# An antibody Fv against the acidic face of a barstar domain

A lone arginine stands among the aspartates and glutamates of this binding site, a mostly helical surface that also exposes tryptophans and other nonpolar side chains. The target is a barstar (barnase inhibitor) domain-containing protein from Betaproteobacteria, and the binder is an antibody Fv. All structures and binding effects here are computed and would need testing by experiment.

Target sequence: MRTESPMKNAIHSFKTESTLTLDLKGVRSKKALMEALGTSLKLPKHYGQNWDAFADCVMDADWAKAAGYTVLVLDSAAAQKRFGEDWDTLTDILEEACDWWGERDKAFHVVMA

Starting design: VH: QVQLQESGPGLVKPSETLSLTCTVSGFIVRLDKWHWVRQAPGKGLEWLGVISGKGVTTYNTPFTSRLTISVDTSKNQFSLKLSSVTAADTAVYYCARYDFMAFDHWGQGTLVTVSS VL: EIVLTQSPDFQSVTPKEKVTITCRASQSVRFGLHWYQQKPDQSPKLLIKHISTLESGIPSRFSGSGSGTDFTLTINSLEAEDAATYYCQQTKSLPFTFGQGTKLEIK

Modelled complex:
């Protein structure tokens, strides 16, 4: 996990067209995590509920119709402990999505809370 | 049909500049990230560097003073220049597409020989 | 820079036998570990991405496993056409690096 300089207390504003909330409180299995990803991020019906399917969906122009996105991930510290390597995989994919959309000039922010 | 094709001179004299172009069909160069990899005869694979469609580059440390990677989105191509070559730069050079952390498509490779 | 060390460097194998090739990373590469097959005078071909996901068109006798720093490529029933050099690669951190390669030959 990458670390950066401590953030100063401040108001942070991510004025994007769409805000999606992934609330992981009470999500305790990989199956439940895959379902929560589909529901919370409004993934299409063909989402196959695996990591490669998740990555394909969040890096797809047919999914990303808004001018920009903010994805809020709640209960993230507890979820990190619960899921271990699956948490690492989730964050790796979200980092790839941030980079992928940045190349395409679309704002894509992920906030861990 | 997806294809990456390397092109350029197969023979380069020592101290001169090696110049290669990768022509891409089936993908839009502006939208992806593009890599160069080389392989000296009988040796393993060596990563050289990457360019994004926006022209942002990162080079492997030994090559930072000699390597330039560039992109031409109007021709759907990206290119490699390696200056001040020696016999140690003799290798097969590959271009490759980065897709979700892996190199899913490679060119067929082109041998560049550095010789007097 | 993350160093990948493969084992063995070379293996001579009888058809139909199980083959394992290991890749050890100097630090965690997590999801960013991939396997390529390279036959003589050909470009590398992606076999397995993200530790264990077979690329489209790759025979099911190939599988990948591992986590963190220790990874394995398995060929469950070797075919003659599997004679090649196999490379692991990490794309967790720049500069991207490859293992030194494992050459498989048919007895």
């Amino acid at each position: 996990m990458r670390t950066e300089s401590p953030m100063k207390n401040a108001i942070h504003s991510f004025k994007t067209e769409s805000t999606l909330t992934l609330d992981l409180k009470g999500v305790r299995s990989k199956k439940a995590l895959m379902e929560a990803l589909g529901t919370s991020l409004k993934l299409p019906k063909h989402y196959g509920q695996n990591w490669d399917a998740f990555a394909d969906c969040v890096m797809d122009a047919d999914w990303a119709k808004a001018a920009g996105y903010t994805v809020l991930v709640l209960d993230s510290a507890a979820a990190q402990k619960r899921f271990g390597e699956d948490w690492d995989t989730l964050t790796d994919i979200l980092e790839e999505a941030c980079d992928w959309w940045g190349e395409r000039d679309k704002a894509f922010h992920v906030v861990m809370a | 049909q997806v294809q990456l094709q390397e092109s350029g001179p197969g023979l380069v004299k020592p101290s001169e500049t090696l110049s290669l172009t990768c022509t891409v069909s089936g993908f839009i160069v502006r939208l992806d990230k593009w890599h160069w990899v080389r392989q000296a005869p009988g040796k393993g694979l060596e990563w050289l560097g990457v360019i994004s469609g926006k022209g942002v580059t990162t080079y492997n440390t030994p090559f930072t003073s000699r390597l330039t990677i560039s992109v031409d989105t109007s021709k759907n191509q990206f290119s490699l220049k390696l200056s001040s070559v020696t016999a140690a730069d003799t290798a097969v050079y590959y271009c490759a597409r980065y897709d979700f952390m892996a190199f899913d498509h490679w060119g067929q490779g082109t041998l560049v020989t550095v010789s007097s | 820079e993350i160093v990948l060390t493969q084992s063995p460097d070379f293996q001579s194998v009888t058809p139909k036998e199980k083959v394992t090739i290991t890749c050890r990373a100097s630090q965690s590469v997590r999801f960013g570990l991939h396997w390529y097959q390279q036959k003589p005078d050909q470009s590398p071909k992606l076999l397995i991405k993200h530790i264990s996901t077979l690329e489209s068109g790759i025979p099911s006798r190939f599988s990948g496993s591992g986590s963190g720093t220790d990874f394995t490529l398995t060929i469950n029933s070797l075919e003659a056409e599997d004679a090649a050099t196999y490379y692991c690669q990490q794309t967790k951190s720049l500069p991207f690096t490859f293992g030194q390669g494992t050459k498989l030959e048919i007895k």

Binder residues are marked HC for the heavy chain or LC for the light chain, with sequential numbering along each. Every variant is built on, and compared with, the best design so far, called the reference.

## HC CDR3 and the LC loops

The first variant changes HC Phe100 to Val and LC Thr53 to Ser. The model suggests that the pair leaves affinity for the target far higher than before.

HC Phe100, in CDR3, lies against target Ala55, Met59, Ile93 and Glu96, whereas the smaller Val reaches only Ala55 and Met59. In LC CDR2, Ser53 touches and hydrogen bonds to target Asp52 just as Thr does. Elsewhere, HC Asp99 gains a hydrogen bond to target Trp100, LC Phe31 meets target Asp52, and HC Arg97 comes near the like charge of target Arg104. Less bulk may let the loops settle better, but this variant cannot divide the credit between its changes. Both go into the new reference.

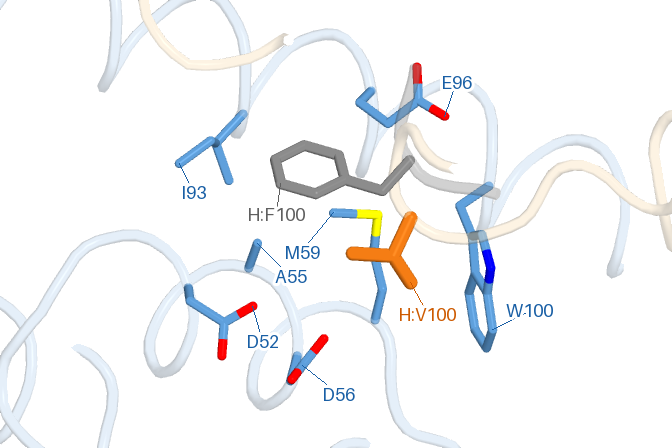
HC Phe100 to Val, with the old side chain in gray, the new one in orange, and target residues including Ala55, Met59, Ile93 and Glu96 in blue. Only one of the repeated predictions is pictured each time, with dashes for its possible hydrogen bonds; some don't hold up in repeat predictions, and the text doesn't count them.

Changing LC Phe31 to Ile gives a variant predicted to bind better than the reference. The Phe ring, in CDR1, spreads across target Trp51, Asp52, Ala55, Thr89 and Ile93. Ile keeps target Trp51, Thr89 and Ile93 and lets go of the rest. A compact, branched side chain plausibly fits this largely nonpolar patch without crowding the carboxylate of target Asp52. The change is carried forward.

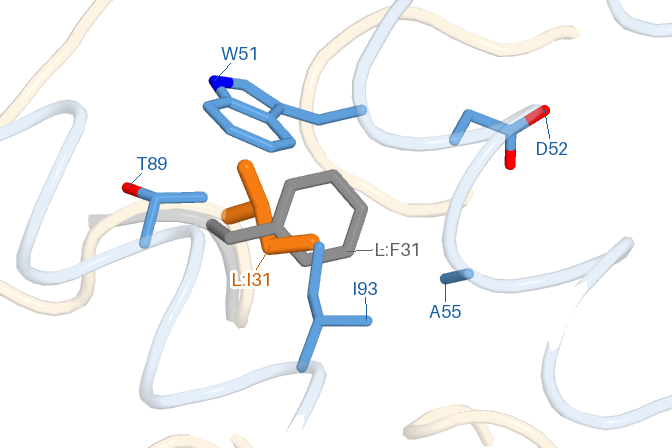
LC Phe31 to Ile, beside target Trp51, Asp52, Ala55, Thr89 and Ile93.

## HC CDR1 and CDR3

In a word, the predicted effect of HC Leu31 to Gln is neutral. Either residue rests against target Arg104 and hydrogen bonds to it through the binder's backbone. A backbone bond needs no particular side chain, which may explain why a polar residue of similar size serves equally well. The reference keeps Leu.

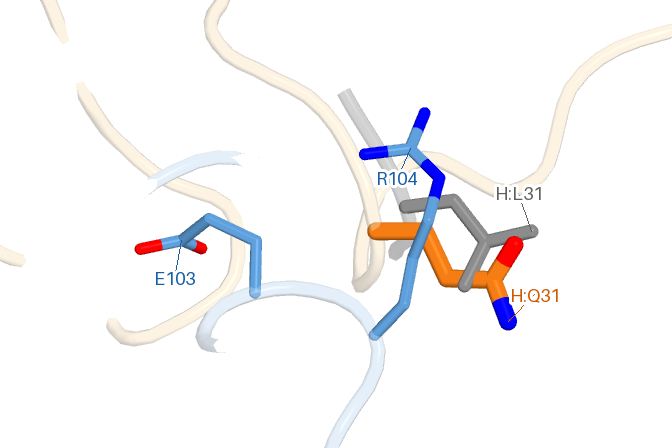
HC Leu31 to Gln, with target Glu103 and Arg104.

HC Ile28 to Ser leaves the modelled hold on the target about as it was. Neither side chain makes a lasting contact with the target from this CDR1 position. Nearby, HC Arg30 loses its hydrogen bond to the backbone of target Glu103, apparently at little net cost. The reference is unchanged.

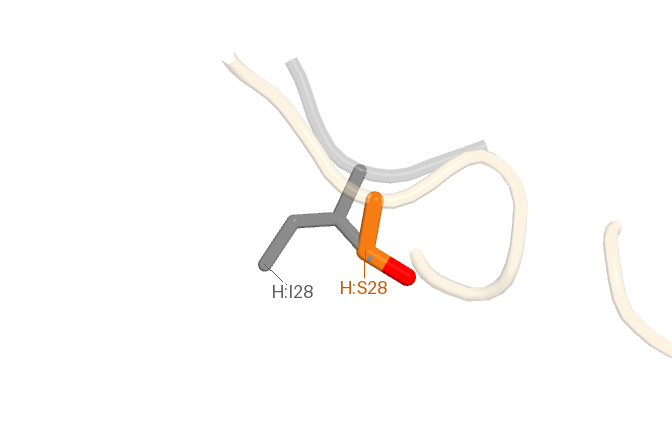
HC Ile28 to Ser, with no target residue near enough to be drawn.

From what the model says, HC Tyr98 to Arg likely diminishes binding greatly. The Tyr, in CDR3, lies against target Glu96 and hydrogen bonds to it. With Arg, the binder cannot be placed reliably, so its new contacts are unknown. Although Arg could pair with a glutamate, the position seems to depend on a rigid ring with a polar tip, which a flexible charged chain does not reproduce. Tyr stays.

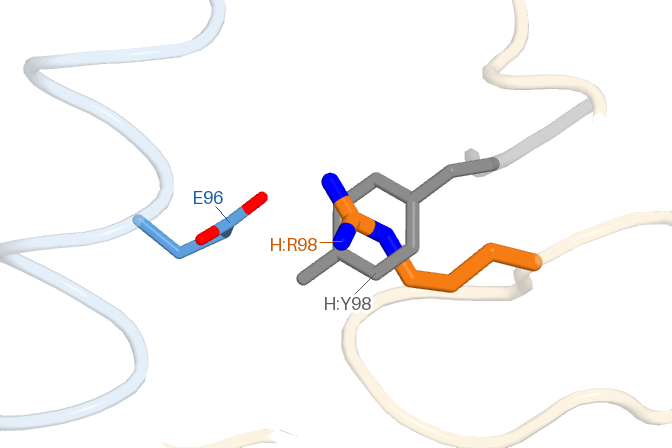
HC Tyr98 to Arg, next to target Glu96.

The next variant combines HC Arg30 to Lys with HC Leu31 to Lys, and the model puts its affinity below that of the reference. HC Arg30 forms a salt bridge with target Asp105 and a hydrogen bond to the backbone of target Glu103, while Lys only grazes Glu103. HC Lys31 keeps the backbone hydrogen bond to target Arg104 but no longer nestles against it. HC Lys54 trades its packing against target Glu103 for a bond to that residue's backbone, and HC Asp99 gains a salt bridge with target Arg104.

The cost could come from losing the broad guanidinium group of HC Arg30, from placing a positive charge beside target Arg104, or from both. Neither change is kept.

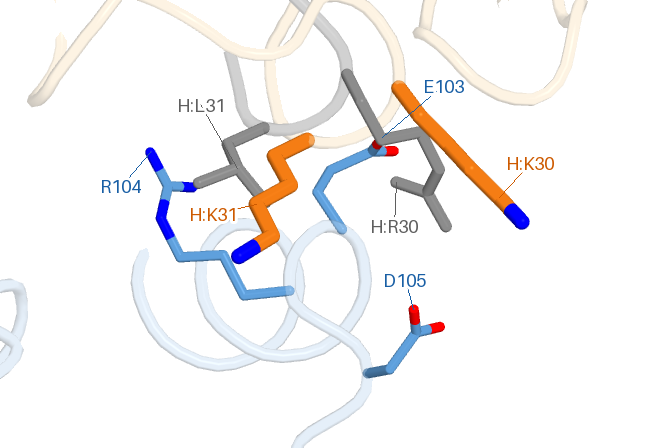
HC Arg30 to Lys and HC Leu31 to Lys, with target Glu103, Arg104 and Asp105.

Relative to the reference, the variant with HC Val100 to Tyr is expected to bind far worse. Val sits against target Ala55 and Met59, but the Tyr variant yields no trustworthy arrangement of the complex. A reasonable inference is that the space is too tight for a ring, and that a hydroxyl is awkward to bury there. Val stays.

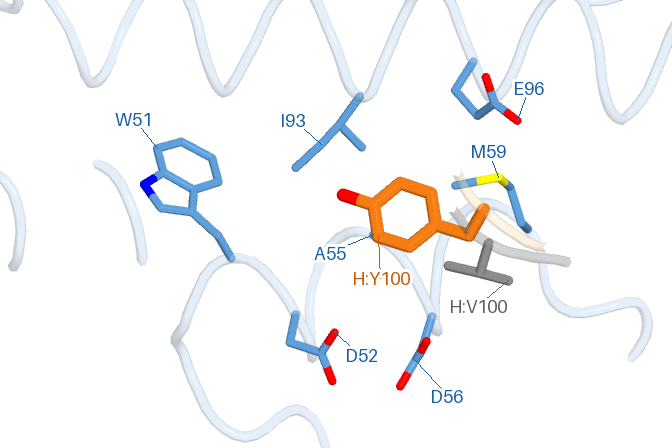
HC Val100 to Tyr, among target residues including Ala55, Asp56, Met59, Ile93 and Glu96.

For HC Val100 to Phe, which restores the starting residue, the one-word prediction is worse. The ring keeps target Ala55 and Met59 and again reaches Ile93 and Glu96. LC Arg30 gains a salt bridge with target Asp88 and a hydrogen bond to target Thr91, and LC Ile31 meets target Asp92. In exchange, HC Asp99 loses its hydrogen bond to target Trp100, LC Ile31 leaves target Trp51, and HC Lys33 leaves target Glu103.

This variant isolates HC position 100 and supports a contribution from Val itself, though the role of LC Ser53 remains open. The larger residue touches more of the target yet seems to disturb how its neighbours sit. The reference keeps Val.

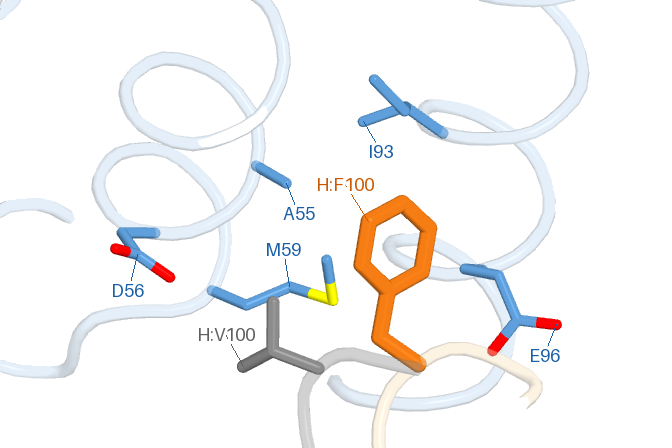
HC Val100 to Phe, with target Ala55, Asp56, Met59, Ile93 and Glu96.

## The LC side of the interface

LC Ile31 to Met leaves the predicted hold on the target much looser. Ile fits against target Trp51, Thr89 and Ile93, whereas the Met variant has no dependable placement from which to read contacts. Ile ranks above both Phe and Met, so hydrophobicity alone seems insufficient, and its short, branched shape may be what suits the patch. Ile is retained.

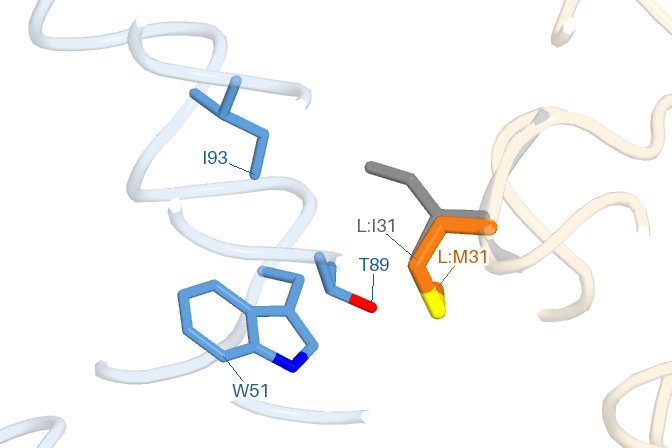
LC Ile31 to Met, with the variant laid onto the earlier design's pose beside target Trp51, Thr89 and Ile93.

According to the model, LC Lys49 to Tyr likely weakens binding by a wide margin. Although it is a framework residue, this Lys forms a salt bridge with target Asp56. Tyr cannot supply that charge, and the binder's position becomes uncertain. The lost pairing is a likely cause, perhaps compounded by the bulk of the ring. Lys stays.

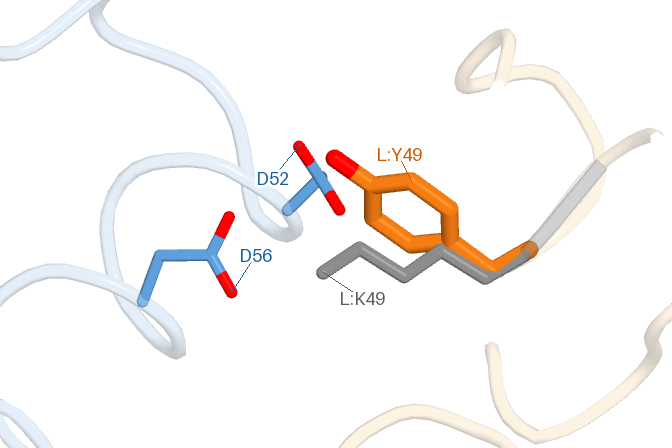
LC Lys49 to Tyr, superimposed on the earlier design's pose near target Asp52 and Asp56.

The model suggests that LC Arg30 to Tyr leaves affinity far lower than before. The Arg, in CDR1, runs along target Asp88 and forms a salt bridge with target Asp92. No reliable complex emerges with Tyr. A long, positive side chain presumably suits this acidic stretch of helix much better than a neutral ring does, and the reference keeps Arg.

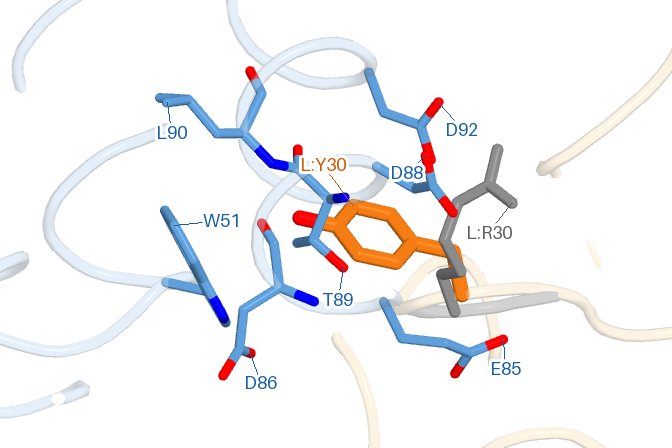
LC Arg30 to Tyr, overlaid on the earlier design's pose with target residues including Glu85, Asp88, Thr89 and Asp92.

## HC CDR2 and CDR1

With HC Val56 to Lys, the design is predicted to bind worse than the reference. Neither residue holds a steady contact with the target from this CDR2 position, so the contacts do not explain the result. Added positive charge evidently brings no automatic benefit, even against an acidic target. The change is dropped.

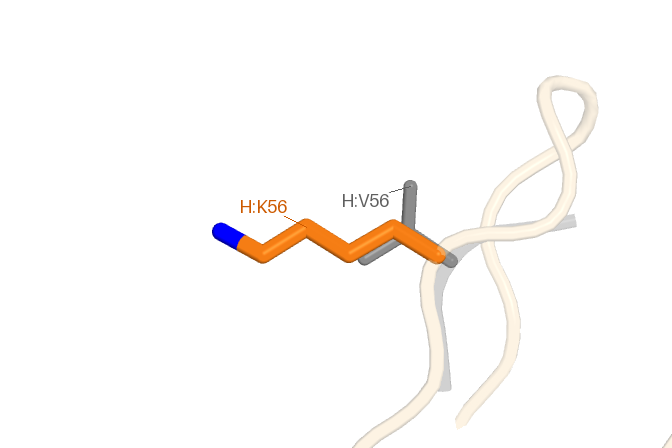
HC Val56 to Lys, with no target residue within drawing distance.

Summed up in a word, the computed outcome of HC Ser52 to Tyr is worse. In the reference, the Ser only brushes target Glu103. Tyr presses against that residue, while HC Lys33 loses its own contact with it and gains a salt bridge with target Glu96. The ring may be displacing a neighbour from a more useful position. Ser stays.

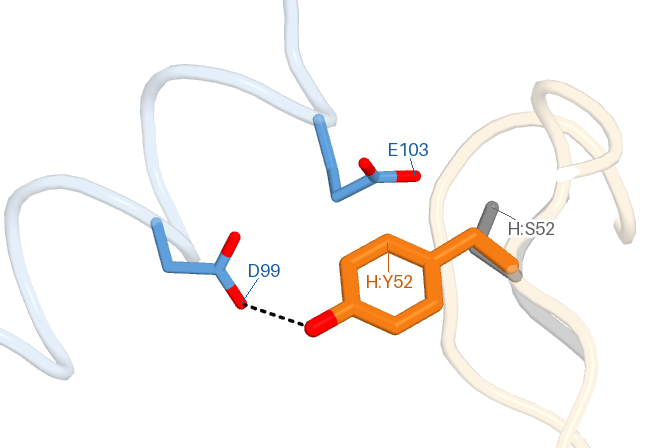
HC Ser52 to Tyr, with target Asp99 and Glu103.

HC Asp32 to Tyr leaves the modelled hold on the target tighter. The Asp, in CDR1, forms a salt bridge with target Arg104, whereas Tyr makes only glancing contact with it, so the contacts alone do not account for the gain. One possibility is that removing a negative charge near so acidic a surface is worth more than the salt bridge. Another is that the ring supports the shape of the loop. This variant becomes the reference.

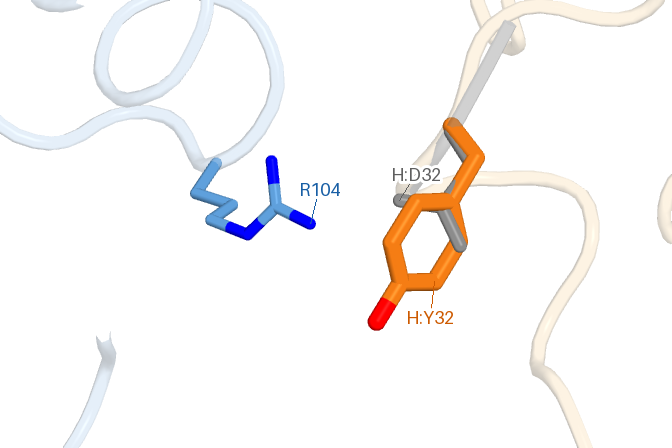
HC Asp32 to Tyr, beside target Arg104.

## The centre and edges of the site

From what the model says, HC Val100 to Trp likely diminishes binding sharply. Trp keeps the contacts of Val with target Ala55 and Met59 and adds Glu96, but the binder shifts on the target. LC Ile31 comes away from target Trp51, LC Lys49 loses its salt bridge with target Asp56, and LC His50 loses its hydrogen bond to target Asp52. Bulk at this position appears to lever the LC out of place, and crowding would also fit the results for Phe and Tyr. Val is retained.

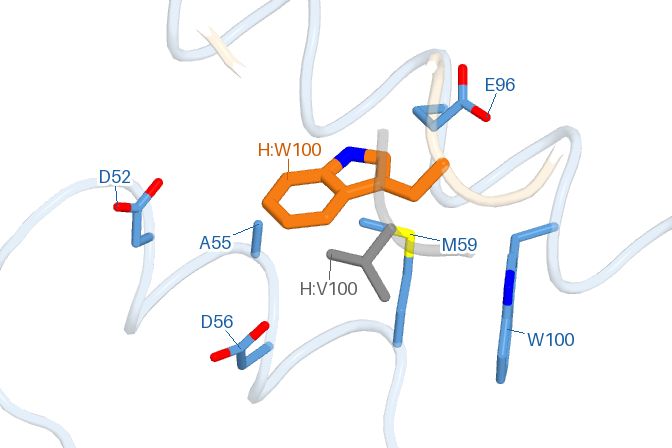
HC Val100 to Trp, with target Asp52, Ala55, Asp56, Met59, Glu96 and Trp100.

Together, HC Lys54 to Tyr and LC Ser28 to Leu leave predicted affinity lower than before. HC Lys54 hydrogen bonds to the backbone of target Gly102, leans on Glu103 and forms a salt bridge with Asp105. Tyr still touches target Glu103, but it loses the backbone bond and offers Asp105 only a hydrogen bond. At the other edge, LC Ser28 hydrogen bonds to target Glu85, which Leu scarcely contacts. Each change gives up a polar interaction with an acidic residue, so either or both could be responsible. Neither is carried forward.

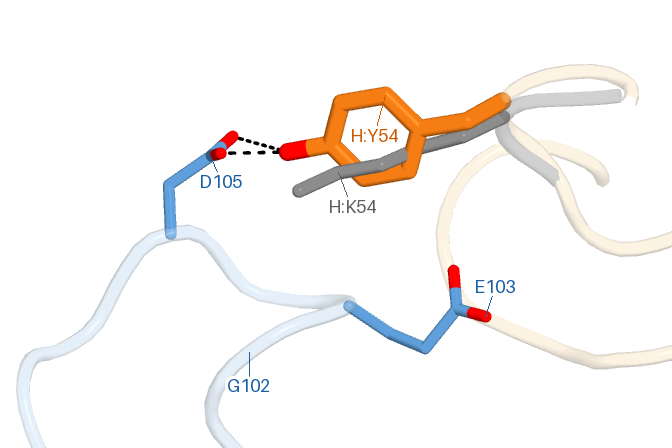
HC Lys54 to Tyr, with target Gly102, Glu103 and Asp105.

Relative to the reference, the variant with HC Met101 to Arg is predicted to bind far worse. The Met, in CDR3, rests against target Glu96. Arg finds no stable partner on the target, although LC Lys49 gains a salt bridge with target Asp52. The change seems to exchange useful packing for a charge that is poorly placed to pair with any target carboxylate. Met stays.

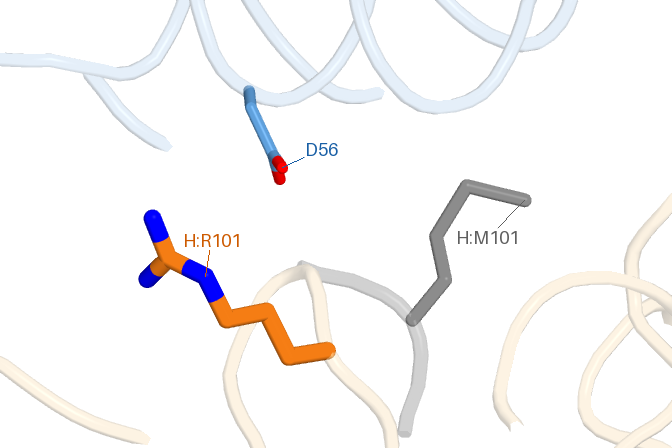
HC Met101 to Arg, with the old binder laid onto the new pose near target Asp56.

## The interface as a whole

The best design overall carries HC Asp32 to Tyr, HC Phe100 to Val, LC Phe31 to Ile and LC Thr53 to Ser. It is predicted to bind far better than the starting design, and its interface is modelled with confidence.

Final design: VH: QVQLQESGPGLVKPSETLSLTCTVSGFIVRLYKWHWVRQAPGKGLEWLGVISGKGVTTYNTPFTSRLTISVDTSKNQFSLKLSSVTAADTAVYYCARYDVMAFDHWGQGTLVTVSS VL: EIVLTQSPDFQSVTPKEKVTITCRASQSVRIGLHWYQQKPDQSPKLLIKHISSLESGIPSRFSGSGSGTDFTLTINSLEAEDAATYYCQQTKSLPFTFGQGTKLEIK

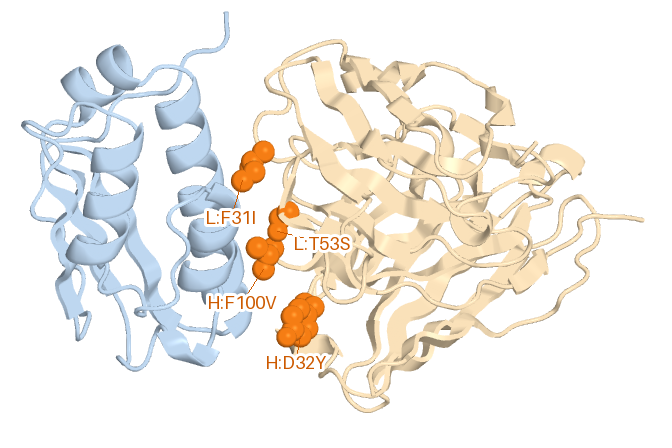
The whole final complex, with the target in pale blue, the binder in pale orange, and side chains that differ from the start as orange spheres.

On the nonpolar part of the site, the predictions favor compact, branched side chains: HC Val100 against target Ala55 and Met59, and LC Ile31 against target Trp51, Thr89 and Ile93. At target Glu96 they favor uncharged partners, namely the ring and hydroxyl of HC Tyr98 and the nonpolar chain of HC Met101.

Around this centre, they favor positive charges that have a definite partner, as with LC Lys49 at target Asp56 and LC Arg30 at target Asp92. HC Arg30 and HC Lys54 at target Asp105, and LC Ser28 at target Glu85, also look worth keeping, though the evidence comes from paired changes. Further polar contacts link LC His50 and LC Ser53 to target Asp52, HC Lys33 to target Asp99, and HC Asp99 to target Trp100. Near target Arg104, Tyr is preferred to Asp at HC position 32, and HC position 31 accepts Leu or Gln.

The predictions argue against aromatic rings at HC position 100, Tyr at HC position 52, and Phe or Met at LC position 31. They also disfavor replacing the paired LC charges with Tyr, or adding positive charge at HC positions 56, 98 or 101. Despite the acidity of this surface, the fit and placement of each side chain appear to matter more than overall positive charge or a wider spread of contacts.